# Reshaping a minibinder against a cupin protein

The target, a cupin domain-containing protein from Pseudomonadota: MQPLKQNLDTSGMAEIGSVANLGAEVLAGDPQATAKFVVGGPESALAVGLFGSTEGIFRVNYPFSEHATLLSGSLTLKNETTGVEATFAPGDSWFIAKGEVIVFNVANAFVKHYLSVA

The starting binder, 65 residues long: MTKKELEKLAKKLAEGAEELTKDEIIKFIEENKEELKPLEDSPVYQKVYIYYLIYTDPELAARII

Here is the predicted structure of the unmutated complex.
């Protein structure tokens, strides 16, 4: 059993530079990514991790499905595939289906935890 | 030795020497898989490994988002 608490320590996250390094398209600002693997990793069928970004706007094509929960900061997501748009506070969750195109609008630097399914 | 080399590569990435370190990172990860297993939970390892994926499998790297 692996706890994923709202107060979990995020100080050990790797600093990755621009979200563009991970394949995102930067639309505004210069959002800087952080990441941590918790259970498995990107090569696993099921992966649990942390991801964070500083303020900015970026677009992501999702080649996998993901359930995520916001730990800190604020985040607005627009699903360009479905037209759904929502703003999330810490404790809120969302789901992204494989193949969807998502715009992240980061008003305040955020951290999420996620379950990713290949 | 493996931990020191890992820290050296992470420092080079932080200094913006990404093009100069690409081949070093690929070679280092691929040649030291067994020796790196005990370090897999460290932020230093994870940073270097993420850059390895950026260089060798960008679709997998995107899964980190």
């Amino acid at each position: 059993m692996q706890p994923l608490k709202q107060n979990l320590d995020t100080s050990g996250m790797a600093e990755i530079g621009s979200v563009a390094n991970l394949g995102a398209e930067v639309l505004a600002g210069d959002p800087q990514a952080t990441a941590k693997f918790v259970v498995g990793g990107p090569e696993s069928a099921l992966a649990v991790g942390l991801f964070g970004s500083t303020e900015g706007i970026f677009r992501v094509n999702y080649p996998f499905s993901e359930h995520a929960t916001l730990l800190s900061g604020s985040l607005t997501l627009k699903n360009e595939t479905t037209g759904v748009e929502a703003t999330f506070a810490p404790g809120d969750s969302w789901f992204i289906a494989k193949g969807e195109v998502i715009v992240f609008n980061v008003a305040n630097a955020f951290v999420k935890h996620y379950l990713s399914v290949a | 030795m493996t931990k020191k080399e890992l820290e050296k590569l992470a420092k080079k990435l932080a200094e913006g020497a990404e093009e100069l370190t690409k081949d070093e990172i690929i070679k280092f990860i691929e040649e030291n898989k067994e020796e790196l297993k005990p370090l897999e939970d460290s932020p230093v390892y994870q940073k270097v490994y993420i850059y390895y994926l950026i260089y060798t499998d960008p679709e997998l790297a995107a899964r980190i988002i």

The site combines hydrophobic target side chains, including I16, L22, F37, P42 and F64, with exposed backbone along strands and loops. The binder meets it with helices 3 and 4 and its final residue.

All structures and outcomes here are computed, so experiments might tell a different story. Each mutant is built on the best design so far, the baseline, and compared with it.

## 1. P43Y and R63S

Binder P43, in helix 3, touches target G12. Binder R63, in helix 4, hydrogen-bonds to target P42, S44, A45 and S116, mostly through their backbone. Is binding weaker or stronger with P43Y and R63S?

Prediction: Weaker, so the baseline stays. The tyrosine reaches target M13 and A14, while the serine touches only target F64. Losing the arginine's hydrogen bonds is a plausible cause, though the tyrosine may share the blame.

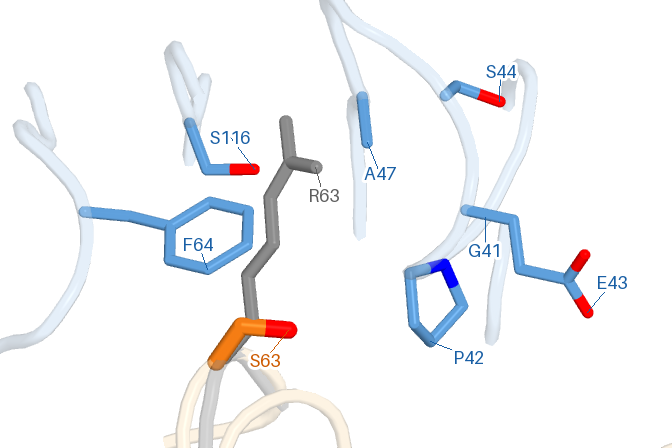
R63S near target P42, S44, F64 and S116, with the old side chain gray, the new one orange and target residues blue. The close-ups each come from a single predicted structure, whose polar contacts are dashed; only those that persist from model to model count as bonds in the text.

## 2. T21N and Y49F

Binder T21 lies in a loop without lasting target contact. Binder Y49, in helix 3, rests on target F37 and hydrogen-bonds to target E43. Do T21N and Y49F make a tighter or a looser binder?

Prediction: Neither, and both swaps are dropped. The asparagine stays off the target, and the phenylalanine lies against target F37 and E43. The ring seems able to serve here without its hydroxyl.

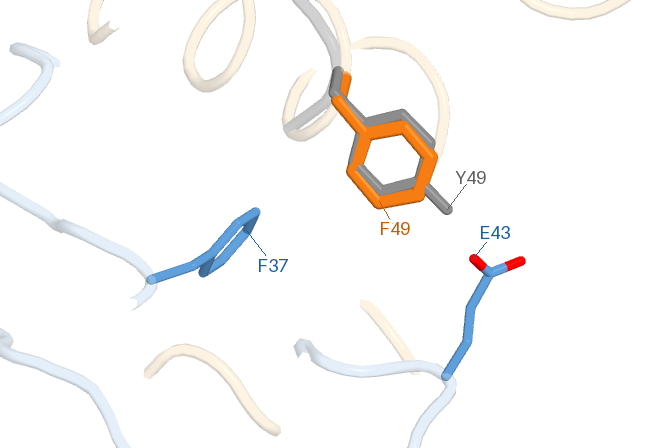
Y49F beside target F37 and E43.

## 3. I54W and E59Y

Binder I54, in helix 3, sits against target N21 and L22, while binder E59, in helix 4, has no regular partner. Should the pair I54W and E59Y be avoided?

Prediction: Yes, modelled binding drops. Yet the tryptophan adds target G23, and the tyrosine meets target P63 and F64, hydrogen-bonding to the proline's backbone. Binder L60 does lose target E43, but the contacts offer no clear explanation.

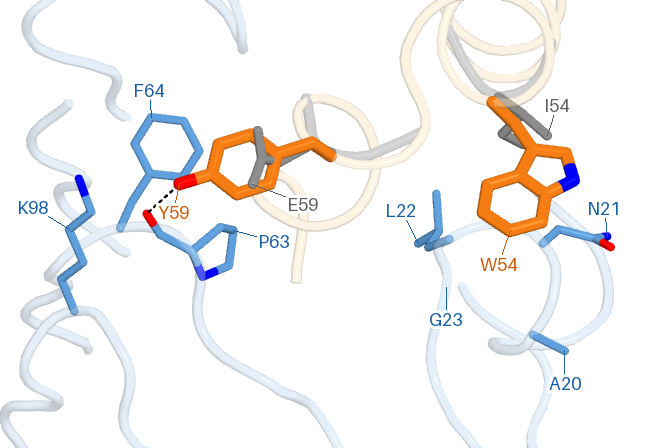
I54W and E59Y with target N21, L22, G23, P63 and F64.

## 4. A10I and L60K

Binder A10, in helix 1, is outside the interface; binder L60, in helix 4, touches target P42 and E43. True or false: with A10I and L60K, the binder no longer binds as well as the baseline.

Prediction: False; it is expected to bind about as well, and the baseline stands. The isoleucine finds no partner, and the lysine keeps leucine's neighbours, perhaps because its hydrocarbon stem offers a similar surface.

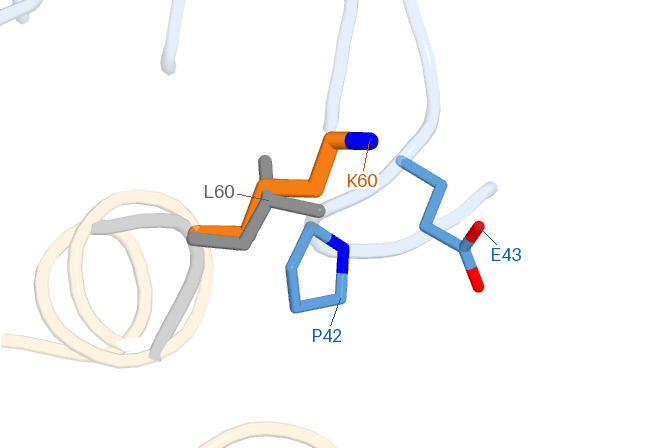
L60K beside target P42 and E43.

## 5. I50V and L60F

Binder I50, in helix 3, lies against target I16 and F37, and binder L60 against target P42 and E43. Would I50V and L60F tighten or loosen the grip?

Prediction: Loosen it. The valine keeps the same partners with less bulk. The phenylalanine shifts to target G41 and P42, and binder R63 and I64 stop packing against that proline. Either a thinner hydrophobic contact or crowding by the ring could be responsible.

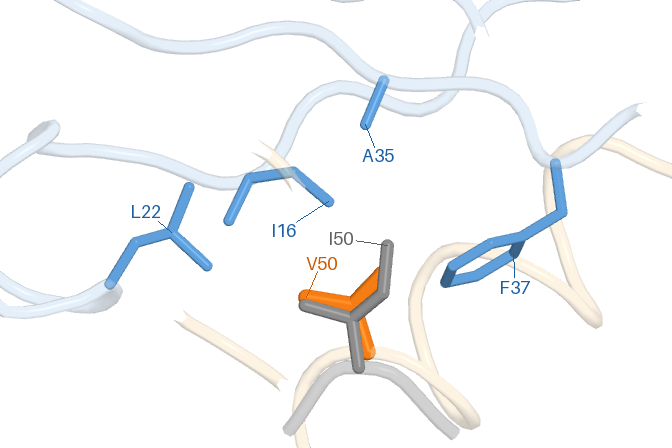
I50V among target I16, L22, A35 and F37.

## 6. L39F and L60K

Binder L39, in helix 2, makes no sustained target contact, and binder L60 still meets target P42 and E43. Weaker or stronger: the binder with L39F and L60K?

Prediction: Neither, so nothing is carried forward. The phenylalanine stays out of the interface, and the lysine again preserves leucine's contacts. Lysine appears tolerated here, though it forms no salt bridge with target E43.

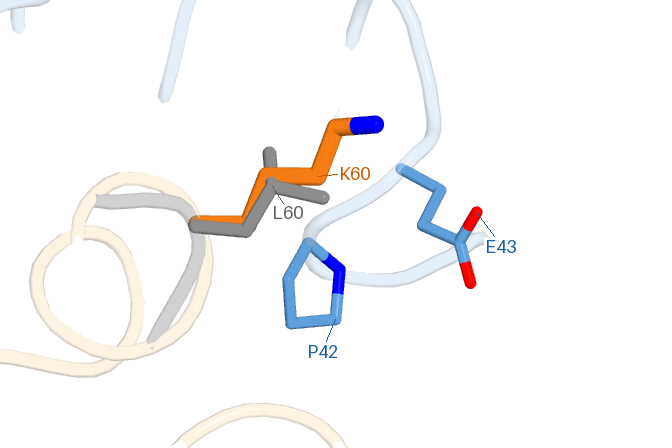
L60K with target P42 and E43 alongside.

## 7. Y51F and R63Q

Binder Y51, in helix 3, leans on target I16 and hydrogen-bonds to its backbone. Binder R63 holds its network around target P42 and S116. Relative to the baseline, is the mutant with Y51F and R63Q tighter or looser?

Prediction: Neither; computed affinity roughly matches the baseline, which stays. The phenylalanine keeps target I16 and the glutamine touches only target F64, both without hydrogen bonds. The arginine's network may be dispensable, or one swap may offset the other.

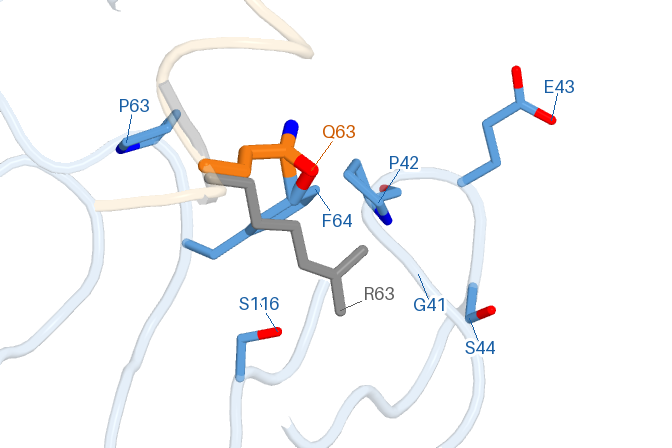
R63Q near target P42, S44, F64 and S116.

## 8. E15K and P43K

Binder E15, in helix 1, has no stable target partner, and binder P43 touches only target G12. Should E15K with P43K be avoided?

Prediction: No, the pair boosts modelled binding and enters the baseline. Binder K43 stretches along target G12, M13 and A14, while binder K15 remains off the interface. The broader contact may help, but so might the more positive overall charge.

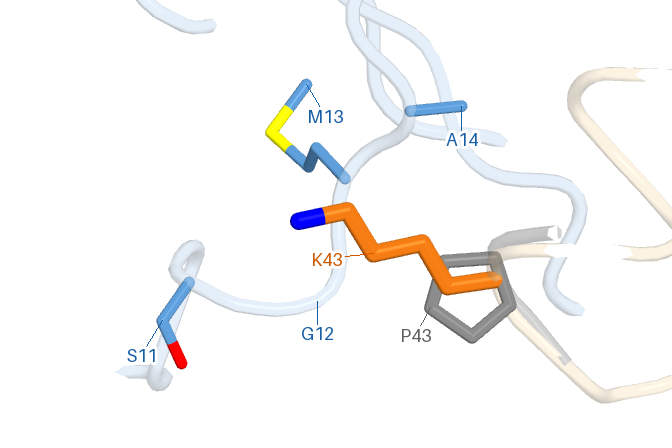
P43K beside target S11, G12, M13 and A14.

## 9. L39F and A62I

Binder L39 lies outside the interface, and binder A62, in helix 4, just grazes target L22. True or false: L39F and A62I leave binding poorer than the baseline's.

Prediction: False; it improves, and both swaps are kept. Binder I62 rests on target P63, and its backbone hydrogen-bonds to that of target L22. Since binder F39 makes no steady contact and appeared in the neutral mutant 6, the isoleucine is the likelier contributor, though it is never tested alone.

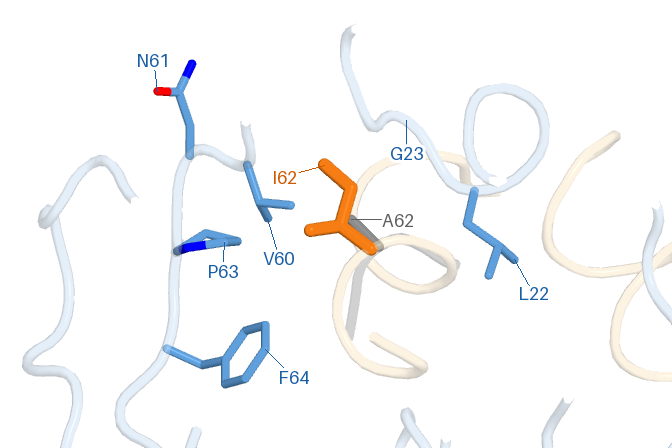
A62I among target L22, G23, P63 and F64.

## 10. K43R and L53H

Binder K43 runs along target G12, M13 and A14, and binder L53, also in helix 3, covers target P42. Would K43R and L53H tighten or loosen the hold on the target?

Prediction: Loosen it greatly. Both positions keep their partners, but binder K47 and Y49 lose their hydrogen bonds to target E15 and E43. A polar histidine may suit the proline's surface poorly and shift the helix, although the arginine could also contribute.

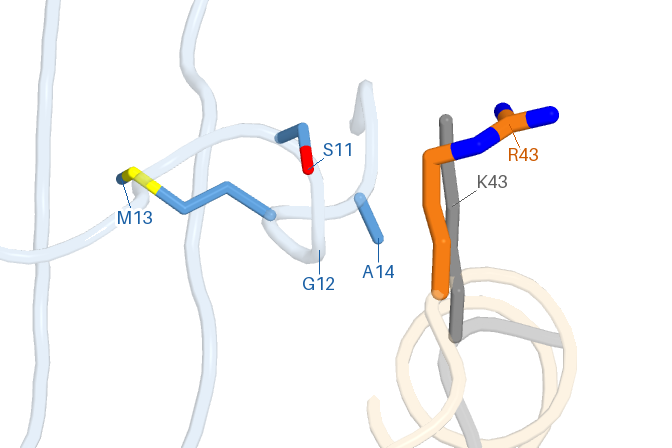
K43R beside target S11, G12, M13 and A14.

## 11. R63L and I64Y

Binder R63 hydrogen-bonds around target P42 and S116, and its helix 4 neighbour I64 nestles among target L22, F37 and P42. Is binding weaker or stronger with R63L and I64Y?

Prediction: Much weaker. The leucine meets target F37 and F64 and makes a backbone hydrogen bond to target Y114, but the arginine's network is gone. The tyrosine trades target P42 for A35, and binder Q46 and Y49 stop packing against target F37. The swaps may be crowding helix 3 off that ring.

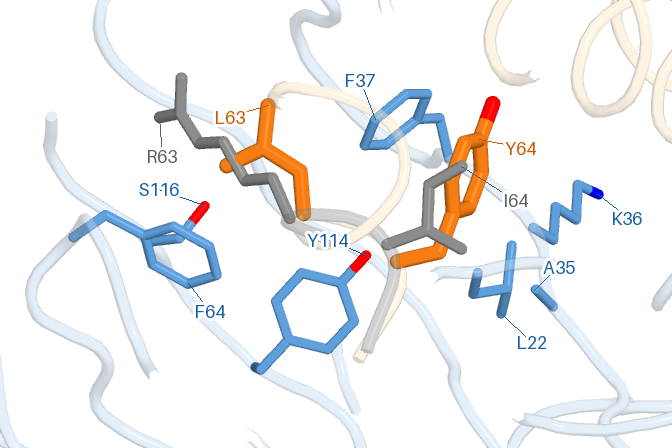
R63L and I64Y among target L22, A35, F37, F64 and Y114.

## 12. A17P and Y51F

Binder A17 sits in a loop outside the interface, and binder Y51 both touches and hydrogen-bonds to target I16. Do A17P and Y51F give a tighter or a looser binder than the baseline?

Prediction: Tighter, and this becomes the baseline. Binder F51 keeps target I16 without the hydrogen bond, and binder K47 loses its bond to target E15, so the contacts do not explain the gain. The proline, still off the target, might stiffen its loop, or the less polar ring might suit target I16.

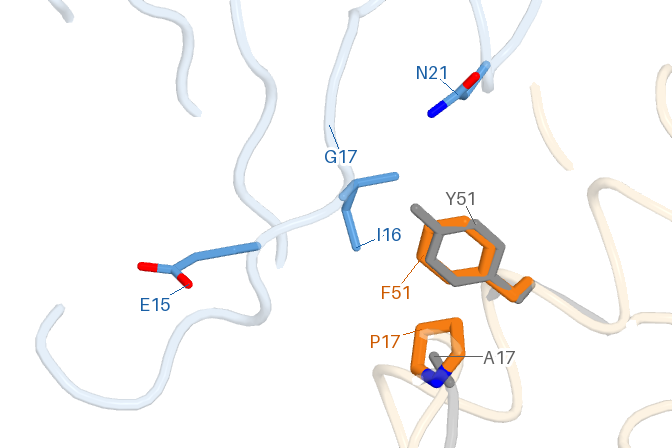
Y51F and A17P, with target E15, I16, G17 and N21.

## 13. F51L and I64V

Binder F51 rests on target I16, and binder I64 on target L22, F37 and P42. Should the combination of F51L and I64V be avoided?

Prediction: Yes, computed binding falls. The leucine no longer holds contact with target I16, and the valine loses target P42. Both remain hydrophobic, so the likely problem is insufficient reach at one or both positions.

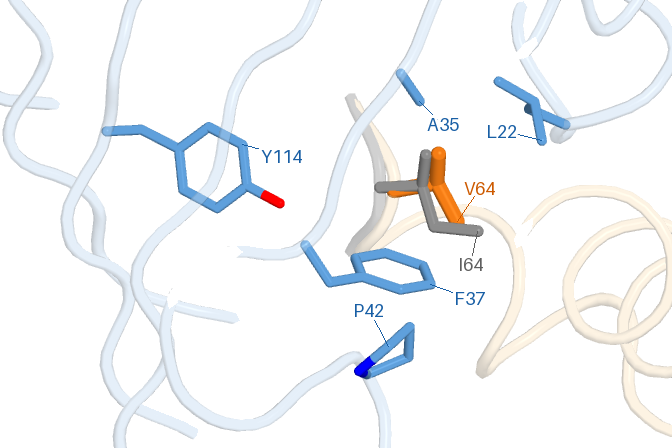
I64V among target L22, F37 and P42.

## 14. F51L and R63I

Binder F51 touches target I16, and binder R63 now hydrogen-bonds to the backbone of target P42 and S44 and to the side chain of target S116. True or false: with F51L and R63I, binding falls short of the baseline's.

Prediction: True, by a wide margin. The leucine again loses target I16. The isoleucine touches target F37, P42, F64 and S116, but its side chain cannot hydrogen-bond. Added hydrophobic contact apparently fails to repay these losses.

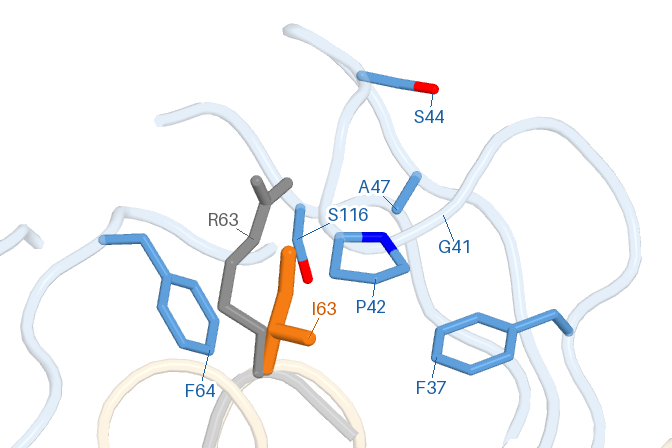
R63I among target F37, P42, F64 and S116.

## 15. K43V and V44E

Binder K43 lies along target G12, M13 and A14, while its helix 3 neighbour V44 has no lasting partner. Would K43V and V44E tighten or loosen the grip?

Prediction: Neither, likely, so the baseline holds. The new valine covers the same target residues, and the glutamate stays uninvolved. This suggests that binder position 43 does not require a positive charge.

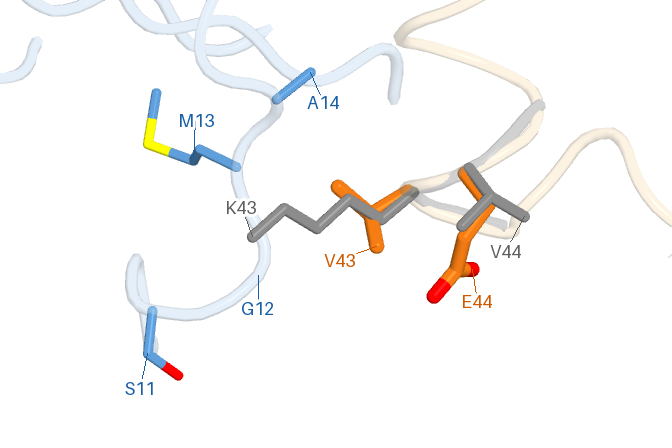
K43V and V44E near target G12, M13 and A14.

## 16. Q46A and K47V

In helix 3, binder Q46 lies against target F37 and hydrogen-bonds to its backbone, while binder K47 touches target A14. Weaker or stronger: the binder with Q46A and K47V?

Prediction: Far weaker. The valine still meets target A14, but the alanine merely brushes that residue and has no hold on target F37. Losing the glutamine's anchor is the likeliest reason, though the swaps are not tested separately.

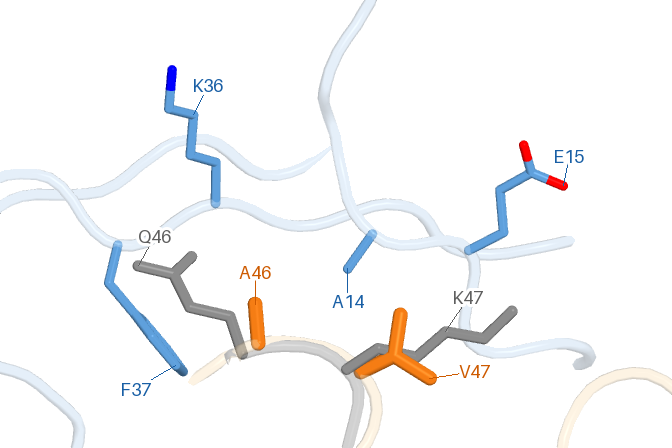
Q46A and K47V near target A14, E15, K36 and F37.

## What does this target want from a binder?

The best design is mutant 12, which carries E15K, A17P, L39F, P43K, Y51F and A62I. It is predicted to bind far better than the start, with a confidently modelled interface.

Its sequence: MTKKELEKLAKKLAKGPEELTKDEIIKFIEENKEELKPFEDSKVYQKVYIFYLIYTDPELAIRII

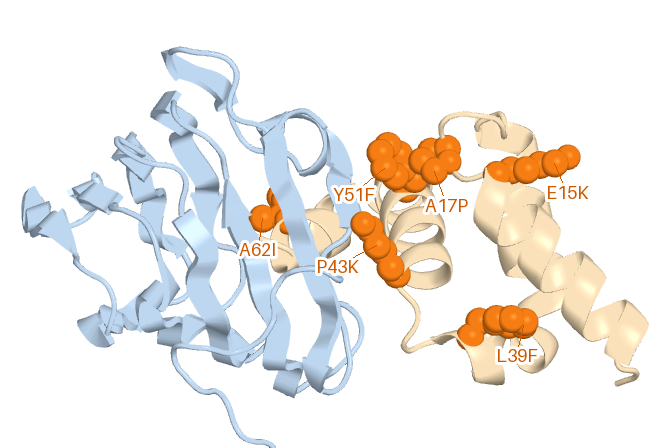
The final complex, with the target pale blue, the binder pale orange and side chains that differ from the start as orange spheres.

The predictions favor a closely fitted hydrophobic face: binder I50 and F51 on target I16, binder I54 on target L22, binder L53 on target P42, binder I62 on target P63, and binder I64 among target L22, F37 and P42. Binder I65, never varied, adds contact with target L22, F51 and V60.

They also favor polar side chains that reach the target's backbone: glutamine at binder position 46 and arginine at 63, although glutamine at 63 is tolerated alongside Y51F. There appears to be latitude for lysine or valine at binder position 43, tyrosine or phenylalanine at 49, and leucine or lysine at 60.

Because swaps come in pairs, individual warnings remain inferences. The predictions argue against shrinking binder positions 46, 50, 51 or 64, placing aromatic rings at 53, 54, 60 or 64, and putting serine or a hydrophobic side chain at 63. On this surface, extra contacts alone do not ensure stronger predicted binding.